# Fitting a nanobody to an X8 domain

The site on this X8 domain-containing protein posed a problem of mixed chemistry. Its helices and loops placed hydrophobic side chains beside acids, amides and exposed backbone. Covering hydrophobic surface generally favors binding, but covering a polar group costs energy unless a new partner replaces the displaced water. The binder, a nanobody of 120 residues, had to manage both.

Target sequence: MVAEAVWCVSKPGVSDQALQKSLDYACGAGADCTPILQNGPCYQPNSVGSHASYAMNSYFQRKNEAGGSCDFSGTATTTSNDPSFGSCTFPATPSHYCDLH

Starting nanobody: EVQLVESGGGLVQPGGSLRLSCTTSTSLSSFFAVGWYRQAPGKQRELVASIISSRNKVYADSMKGRFTISRDNARNTVFLEMNNLTTEDTAVYYCNAMGYLSPGTLIDYWGQGTQVTVSS

Predicted complex (target, then binder):
């Protein structure tokens, strides 16, 4: 019944400039970017790549993993591996969970 | 050199209001986020409110409904309007901007802080 969770994260090898554009787009278009702000649980590591991965995934999950919502002009890819680390939990749409608060 | 200058702090009675201002030396649109943090004595610095990607406003849960963040792009200024203040709001309030000096290099800029004291 439960499908594997899917996340949207930055591709390896993408330029920092492209990732910065994707970060700005995601945060402006509805991602929850509070966790990557200073003093947030996802602020570290303090890099555009890590912050963009979080933001793009937040956007992707808020779009219910809709087709095309992980495109980000080729800067992102989907993964079934949970990208969470340390205090930073990447949201997932685990399927039959319907409350997106 | 990026500079952030806070103003508007001071002494206010409980139930009162204050408006803080943070003026940046560069265009607000050059930052990923500009917002307010506060630090009360003996406590860790905490998020109050921020504007992300020039439009998405976020607030810490305890401030929602009492505090309002806004910006004036022409004056490079971000405001924090604080209403219904209590003694628990006494703290130094800091302006913070998150921006990139070059691609991939993330840096935080901080103001010197402005004291807000809520006291009878």
């Amino acid at each position: 019944m439960v499908a594997e969770a899917v996340w949207c994260v930055s591709k390896p090898g993408v330029s920092d400039q492209a990732l910065q554009k994707s970060l700005d787009y995601a945060c402006g278009a509805g991602a929850d970017c509070t966790p990557i702000l200073q003093n947030g649980p996802c602020y570290q590591p303090n890099s555009v790549g890590s912050h963009a991965s979080y933001a793009m995934n937040s956007y992707f999950q808020r779009k219910n993993e809709a087709g095309g919502s992980c495109d980000f002009s080729g800067t992102a890819t989907t993964t079934s591996n949970d990208p969470s680390f340390g205090s930073c939990t990447f949201p997932a749409t685990p399927s039959h969970y319907c409350d997106l608060h | 050199e990026v500079q952030l200058v806070e103003s508007g702090g001071g002494l206010v009675q409980p139930g009162g209001s204050l408006r803080l201002s943070c003026t940046t030396s560069t265009s607000l649109s050059s930052f990923f986020a500009v917002g307010w943090y506060r630090q009360a004595p003996g406590k860790q610095r905490e998020l109050v409110a921020s504007i992300i990607s020039s439009r998405n406003k976020v607030y810490a849960d305890s401030m929602k409904g009492r505090f309002t963040i806004s910006r004036d792009n022409a004056r490079n200024t971000v405001f924090l309007e604080m209403n219904n203040l209590t003694t628990e709001d006494t703290a130094v309030y800091y302006c913070n901007a998150m921006g990139y000096l070059s691609p991939g290099t993330l840096i935080d800029y901080w103001g010197q802080g402005t004291q807000v004291t809520v006291s009878s």

The structures and binding effects described here, however plausible, were computed and not measured.

Residues are numbered sequentially along each chain, not by an antibody scheme. At the start, all three binding loops (CDR1, CDR2 and CDR3) met the target, while the nanobody's framework lay against target L37, Q38 and N39. Each round mutated the template, meaning the best design so far.

## 1. Y100D

Replacing a CDR3 tyrosine with aspartate, Y100D, was expected to reduce affinity. The tyrosine had rested against target Q20, L23 and V48, whereas aspartate found no lasting partner. A short, charged side chain probably suited this largely hydrophobic patch poorly. The backbone of binder L106 gained a hydrogen bond to target N46, but the mutation was dropped.

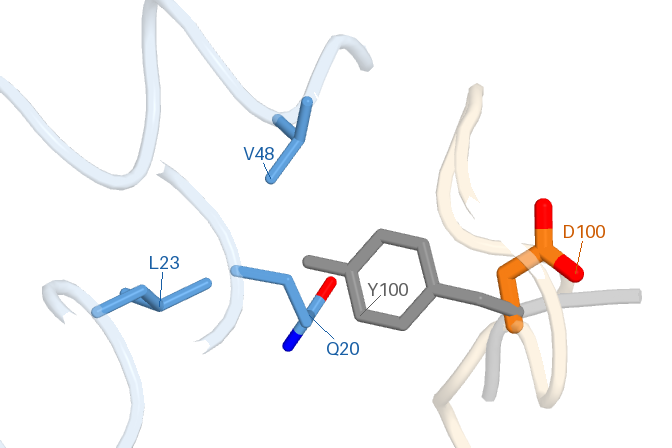
Y100D near target Q20, L23 and V48, with the old side chain in gray, the new one in orange and target residues in blue. Each close-up shows one of several predicted models, with close polar atoms joined by dashes; the description keeps to bonds found in a majority of the models.

## 2. S30R and G99R

Together, S30R in CDR1 and G99R in CDR3 came out ahead in the prediction. Neither position held a steady contact with the target before or after, so the contacts did not explain the gain. Added positive charge or an altered loop shape might have contributed, and neither arginine could be credited alone. Both entered the template.

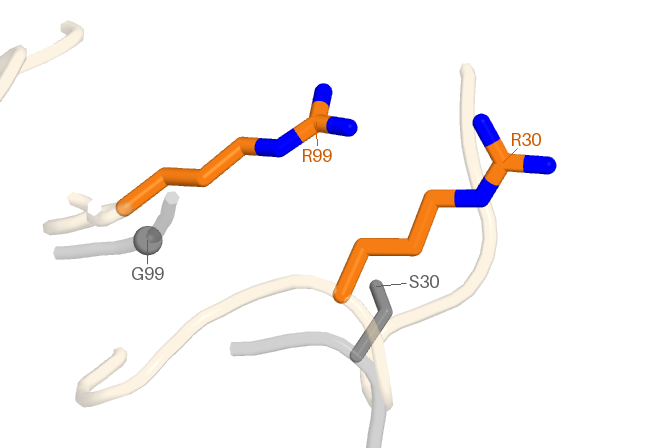
S30R and G99R, with no target residue near enough to be drawn.

## 3. G104I

The CDR3 mutation G104I was expected to hurt. Glycine's backbone had formed a hydrogen bond to target D16. Isoleucine lost that bond and only grazed target N46 and S47, although neighboring binder P103 settled against D16. The branched side chain seemed to cost a backbone interaction while offering little packing in return. Glycine stayed.

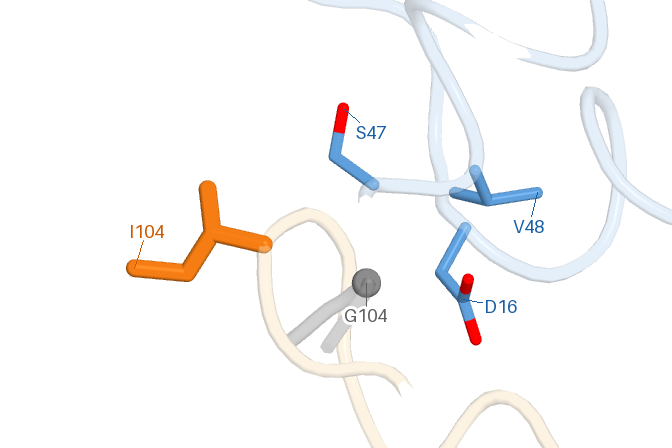
G104I beside target D16, S47 and V48.

## 4. M98W and D108N

Combining M98W and D108N, both in CDR3, was expected to reduce affinity greatly. Tryptophan kept methionine's contacts with target L37 and Y43 and added Q38. Asparagine preserved the hydrogen bond to target Q38 but lost hold of Y43.

CDR1 and CDR2 gained contacts, yet the framework lost the hydrogen bonds from Y37 to target Q38 and from R45 to target N39, along with the packing of L47 against target L37. The bulky tryptophan may have shifted the framework away, though the two mutations could not be judged separately. Neither was kept.

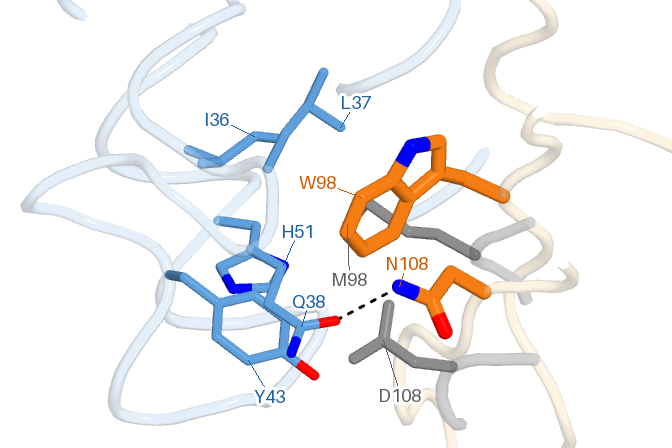
M98W and D108N with target I36, L37, Q38, Y43 and H51.

## 5. Y100F

Y100F, which removed only a hydroxyl from CDR3, came out far behind in the prediction. In this template, tyrosine lay against target Q20, L23, S47, V48 and H51 and hydrogen-bonded to H51. Phenylalanine retained just Q20, L23 and V48. Binder G104 and L106 also lost backbone bonds to target D16 and N46, respectively, while CDR2 gained contacts.

The hydroxyl plausibly helped seat the whole loop. The contacts did not explain why aspartate, tested on the earlier template, had cost less. Tyrosine remained.

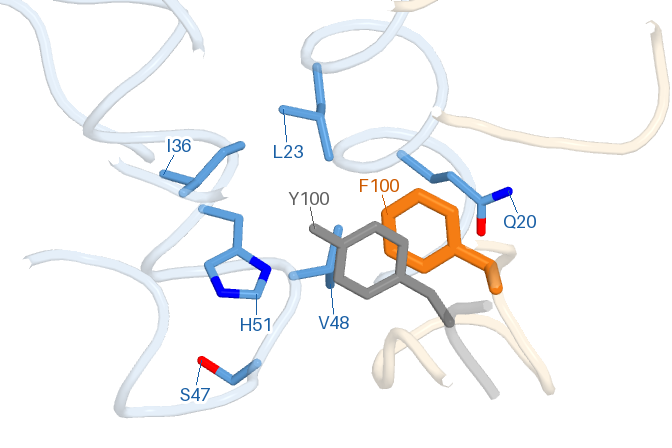
Y100F among target Q20, L23, I36, S47, V48 and H51.

## 6. I52W

Enlarging a CDR2 side chain through I52W was expected to hurt badly. Isoleucine had fitted against a hydrophobic patch formed by target C27, C33 and L37. With tryptophan, the nanobody could not be placed reliably on the target, so no new contacts could be read. The large ring may simply have lacked room, and the template was unchanged.

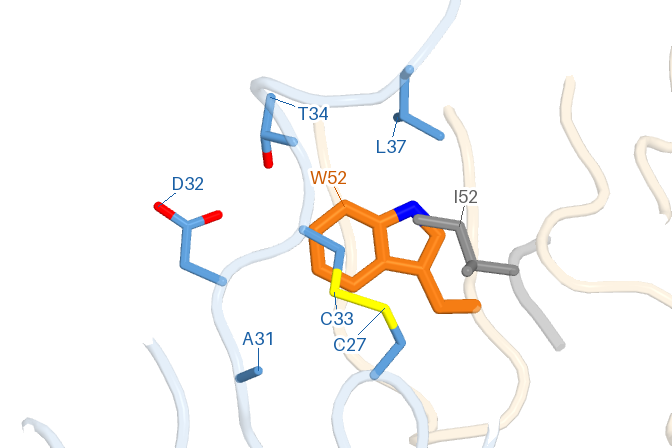
I52W near target C27, A31, D32, C33, T34 and L37.

## 7. S53H

With S53H in CDR2, the design came out behind in the prediction. Serine had both touched and hydrogen-bonded to target D24, while histidine only touched it. Contacts also shifted in CDR3, where G104 lost its bond to target D16 and L106 moved its packing from target N46 to H51. The larger side chain may have nudged the nanobody's position. Serine was retained.

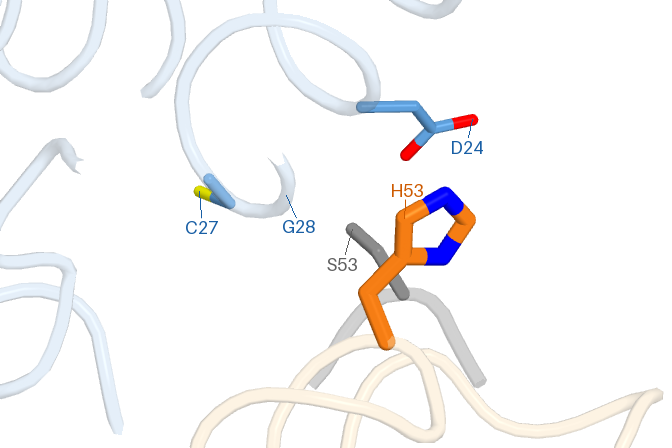
S53H beside target D24, C27 and G28.

## 8. V58R and Y100T

Pairing V58R in CDR2 with Y100T in CDR3 was expected to reduce affinity sharply. Valine had only brushed target T34 and L37. Arginine reached the backbone of target A31 with a hydrogen bond and formed a salt bridge with target D32, but also approached the like charge of target R62.

Threonine touched and hydrogen-bonded to target Q20, giving up the rest of tyrosine's patch, and binder S53 lost its hold on target D24. Earlier rounds made the missing tyrosine a likely cause, although charge repulsion could have added to it. Both mutations were discarded.

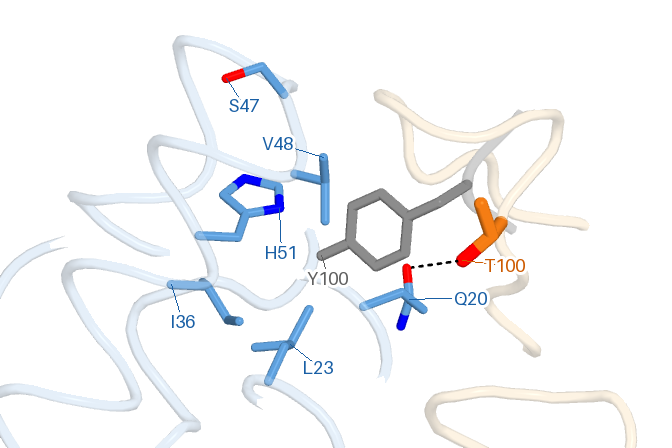
Y100T with target Q20, L23, I36, S47, V48 and H51.

## 9. P103S

P103S in CDR3 was expected to enhance affinity. Proline and serine alike made only glancing contact with target D16, so local contacts offered no explanation. Farther away, binder R55 gained a hydrogen bond to the backbone of target G28. Releasing proline's backbone constraint perhaps let the nanobody settle better. Serine joined the two arginines in the template.

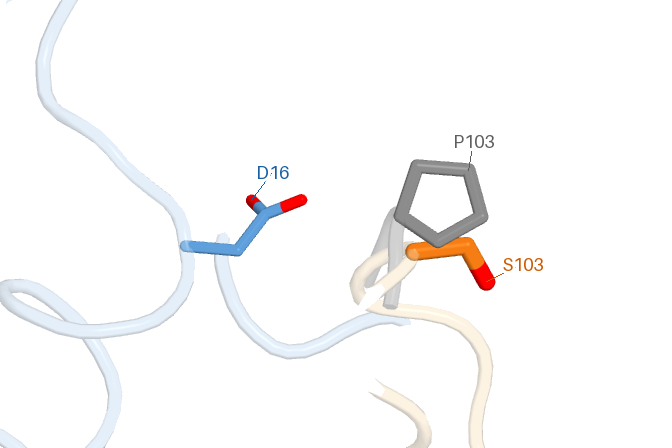
P103S next to target D16.

## 10. S53A

The CDR2 mutation S53A came out about level in the prediction. Alanine gave up the hydrogen bond to target D24 but nestled against both D24 and C27, while binder M98 lost contact with target Y43. The bond thus appeared dispensable, suggesting that histidine's trouble had been its size. The template kept serine.

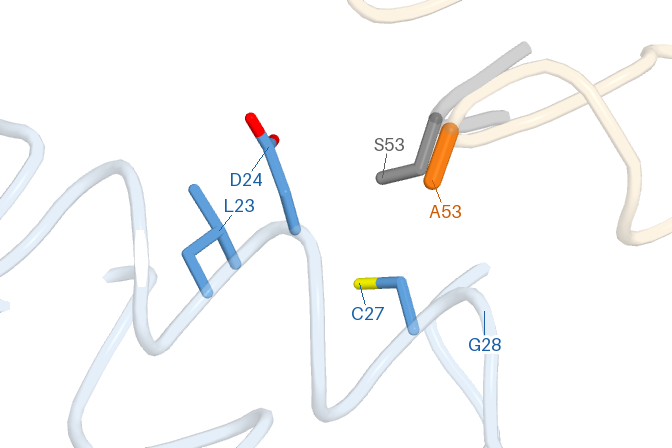
S53A near target L23, D24, C27 and G28.

## 11. D108V

Exchanging acid for hydrocarbon in CDR3, D108V, was expected to leave affinity much the same. Aspartate had hydrogen-bonded to target Q38 and Y43 and leaned on the Y43 ring. Valine merely touched Q38, and binder M98 also parted from Y43. Aspartate's bonds may have only just repaid the cost of drawing its charge out of water. Valine was not adopted.

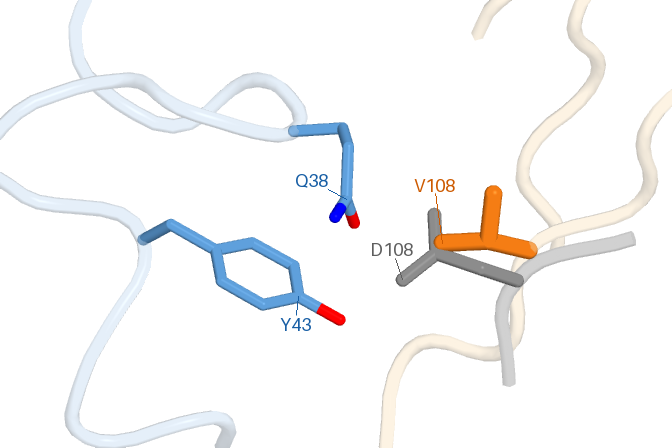
D108V beside target Q38 and Y43.

## 12. G104W

G104W in CDR3 was expected neither to help nor to hurt appreciably. In this template, glycine's backbone bonded to target D16 and to the backbone of target V48. Tryptophan lost the D16 bond, kept the V48 bond and spread across target D16, Q17, Q20 and V48. Binder Y100, meanwhile, stopped packing against target H51. Unlike isoleucine, tryptophan seemed to cover enough surface to offset its costs. The template stood.

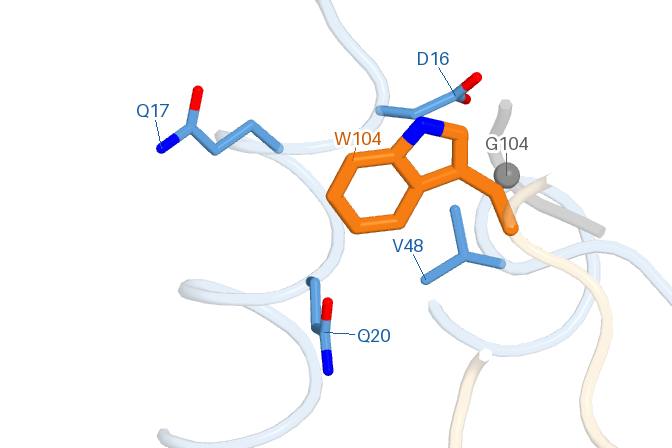
G104W with target D16, Q17, Q20 and V48.

## 13. S53P and Y100F

The design carrying S53P in CDR2 and Y100F in CDR3 came out far behind in the prediction. Proline, like alanine, lay against target D24 and C27 without serine's hydrogen bond. Phenylalanine preserved the packing against target Q20, L23, V48 and H51 but could not hydrogen-bond to H51. This agreed with round 5 in pointing to the hydroxyl, although proline's rigidity might also have mattered. Neither mutation went forward.

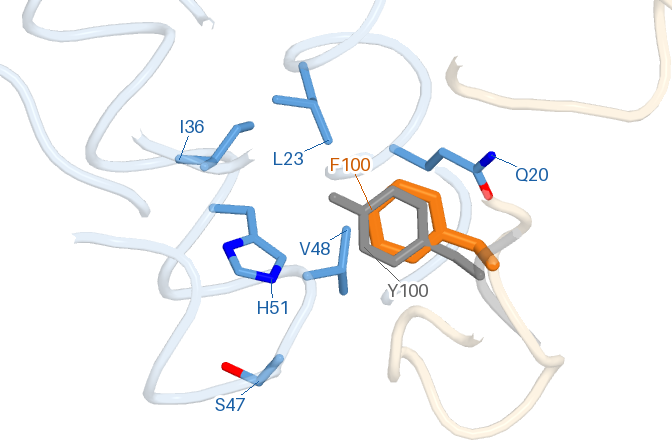
Y100F shown with target Q20, L23, I36, S47, V48 and H51.

## 14. G104P

Stiffening CDR3 with G104P was expected to reduce affinity. The backbone bond to target V48 survived, but the one to target D16 disappeared, consistent with proline's lack of an amide hydrogen. Binder R55 lost its bond to target G28, while binder T105 gained contact with target N46. Like isoleucine, proline apparently supplied too little packing to compensate, and glycine stayed.

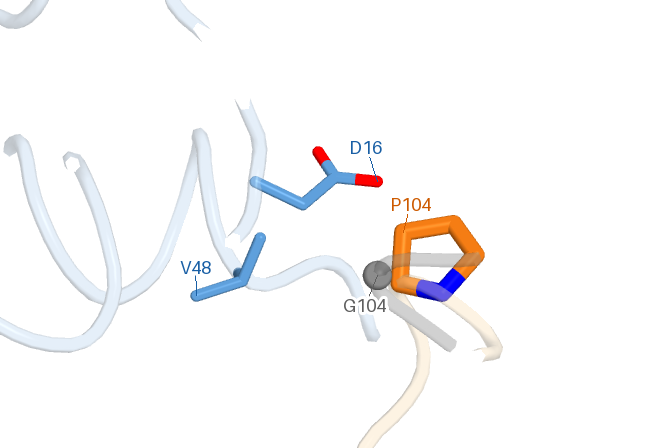
G104P near target D16 and V48.

## 15. L106Y

L106Y in CDR3 finished roughly even with the template in the prediction. Tyrosine kept leucine's packing against target Y43, N46 and H51 and added a hydrogen bond to the Y43 backbone. However, binder L47 and M98 lost contact with target L37, and binder S53 no longer packed against target D24. Gains and losses probably cancelled, and leucine remained.

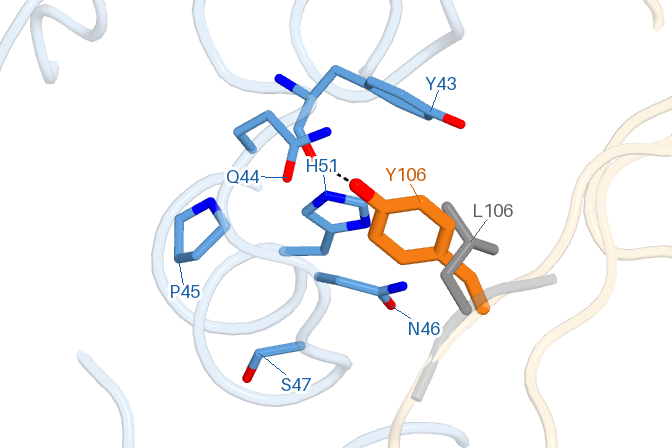
L106Y alongside target Y43, Q44, P45, N46, S47 and H51.

## 16. D108S

A smaller, neutral side chain in CDR3, introduced by D108S, was expected to help. Serine kept the hydrogen bond to target Q38 while giving up aspartate's contacts with target Y43. It plausibly satisfied Q38 without the cost of burying a charge, whereas valine had removed both charge and bond. Asparagine had also kept that bond, but M98W could have masked any benefit. D108S entered the template.

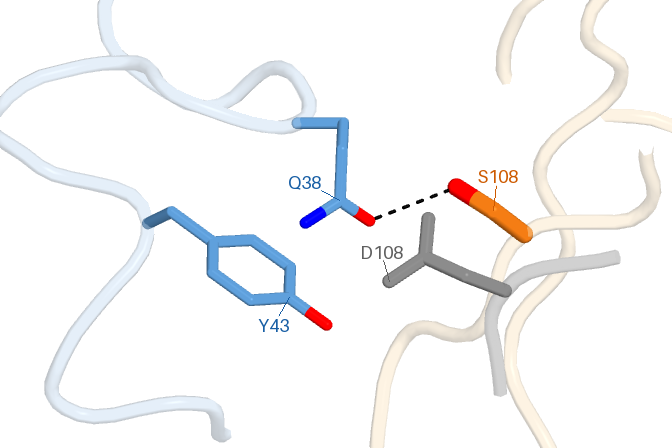
D108S beside target Q38 and Y43.

## 17. F32N

F32N in CDR1 was expected to reduce affinity severely. Phenylalanine had covered target L23, C27 and I36, and asparagine traded this packing for a hydrogen bond to target D24. Binder S53 lost its own hold on D24, and binder L47 parted from target L37. The new polar bond was probably a poor substitute for covering hydrophobic surface. Phenylalanine was kept.

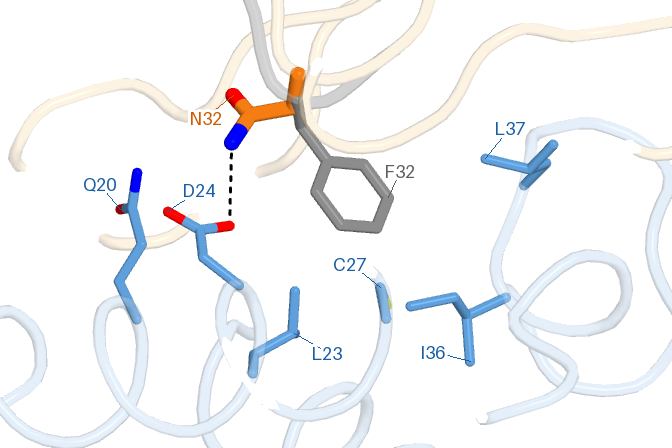
F32N among target Q20, L23, D24, C27, I36 and L37.

## What this target wants from a binder

The best design, reached in round 16, carried S30R, G99R, P103S and D108S. It came out far ahead of the starting nanobody in the prediction, with a confidently modelled interface.

Final nanobody: EVQLVESGGGLVQPGGSLRLSCTTSTSLSRFFAVGWYRQAPGKQRELVASIISSRNKVYADSMKGRFTISRDNARNTVFLEMNNLTTEDTAVYYCNAMRYLSSGTLISYWGQGTQVTVSS

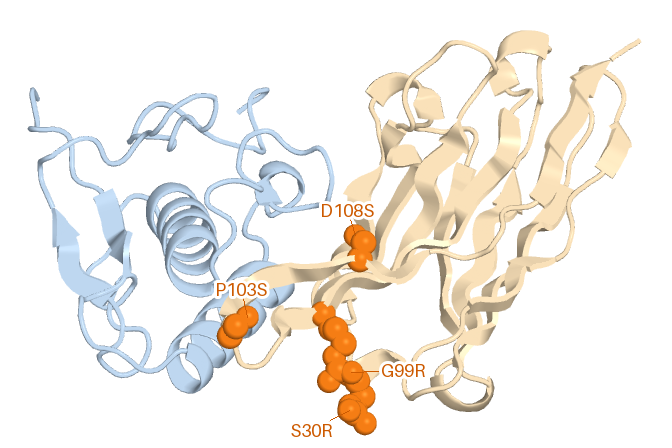
The whole final complex, with the target in pale blue, the binder in pale orange and side chains that differ from the start as orange spheres.

The predictions favored preserving the central packing: binder F32 over target L23, C27 and I36, and binder I52 against target C27, C33 and L37. At binder position 100 they favored tyrosine, with its ring against target Q20, L23 and V48 and its hydroxyl available to target H51. Binder M98 and L106 covered target Y43, while framework Y37, R45, L47 and W110 held target L37 through N39.

Around this core, the predictions favored serine at binder positions 103 and 108, and arginines at 30 and 99 as a pair. They accepted serine or alanine at 53, glycine or tryptophan at 104, and leucine or tyrosine at 106.

They disfavored replacing Y100, even with phenylalanine, as well as asparagine at 32, bulky rings at 52 or 53, isoleucine or proline at 104, and M98W combined with D108N. Extra contacts alone were a poor guide, because the predicted gains came from mutations that left the central packing intact and adjusted charge or flexibility around it.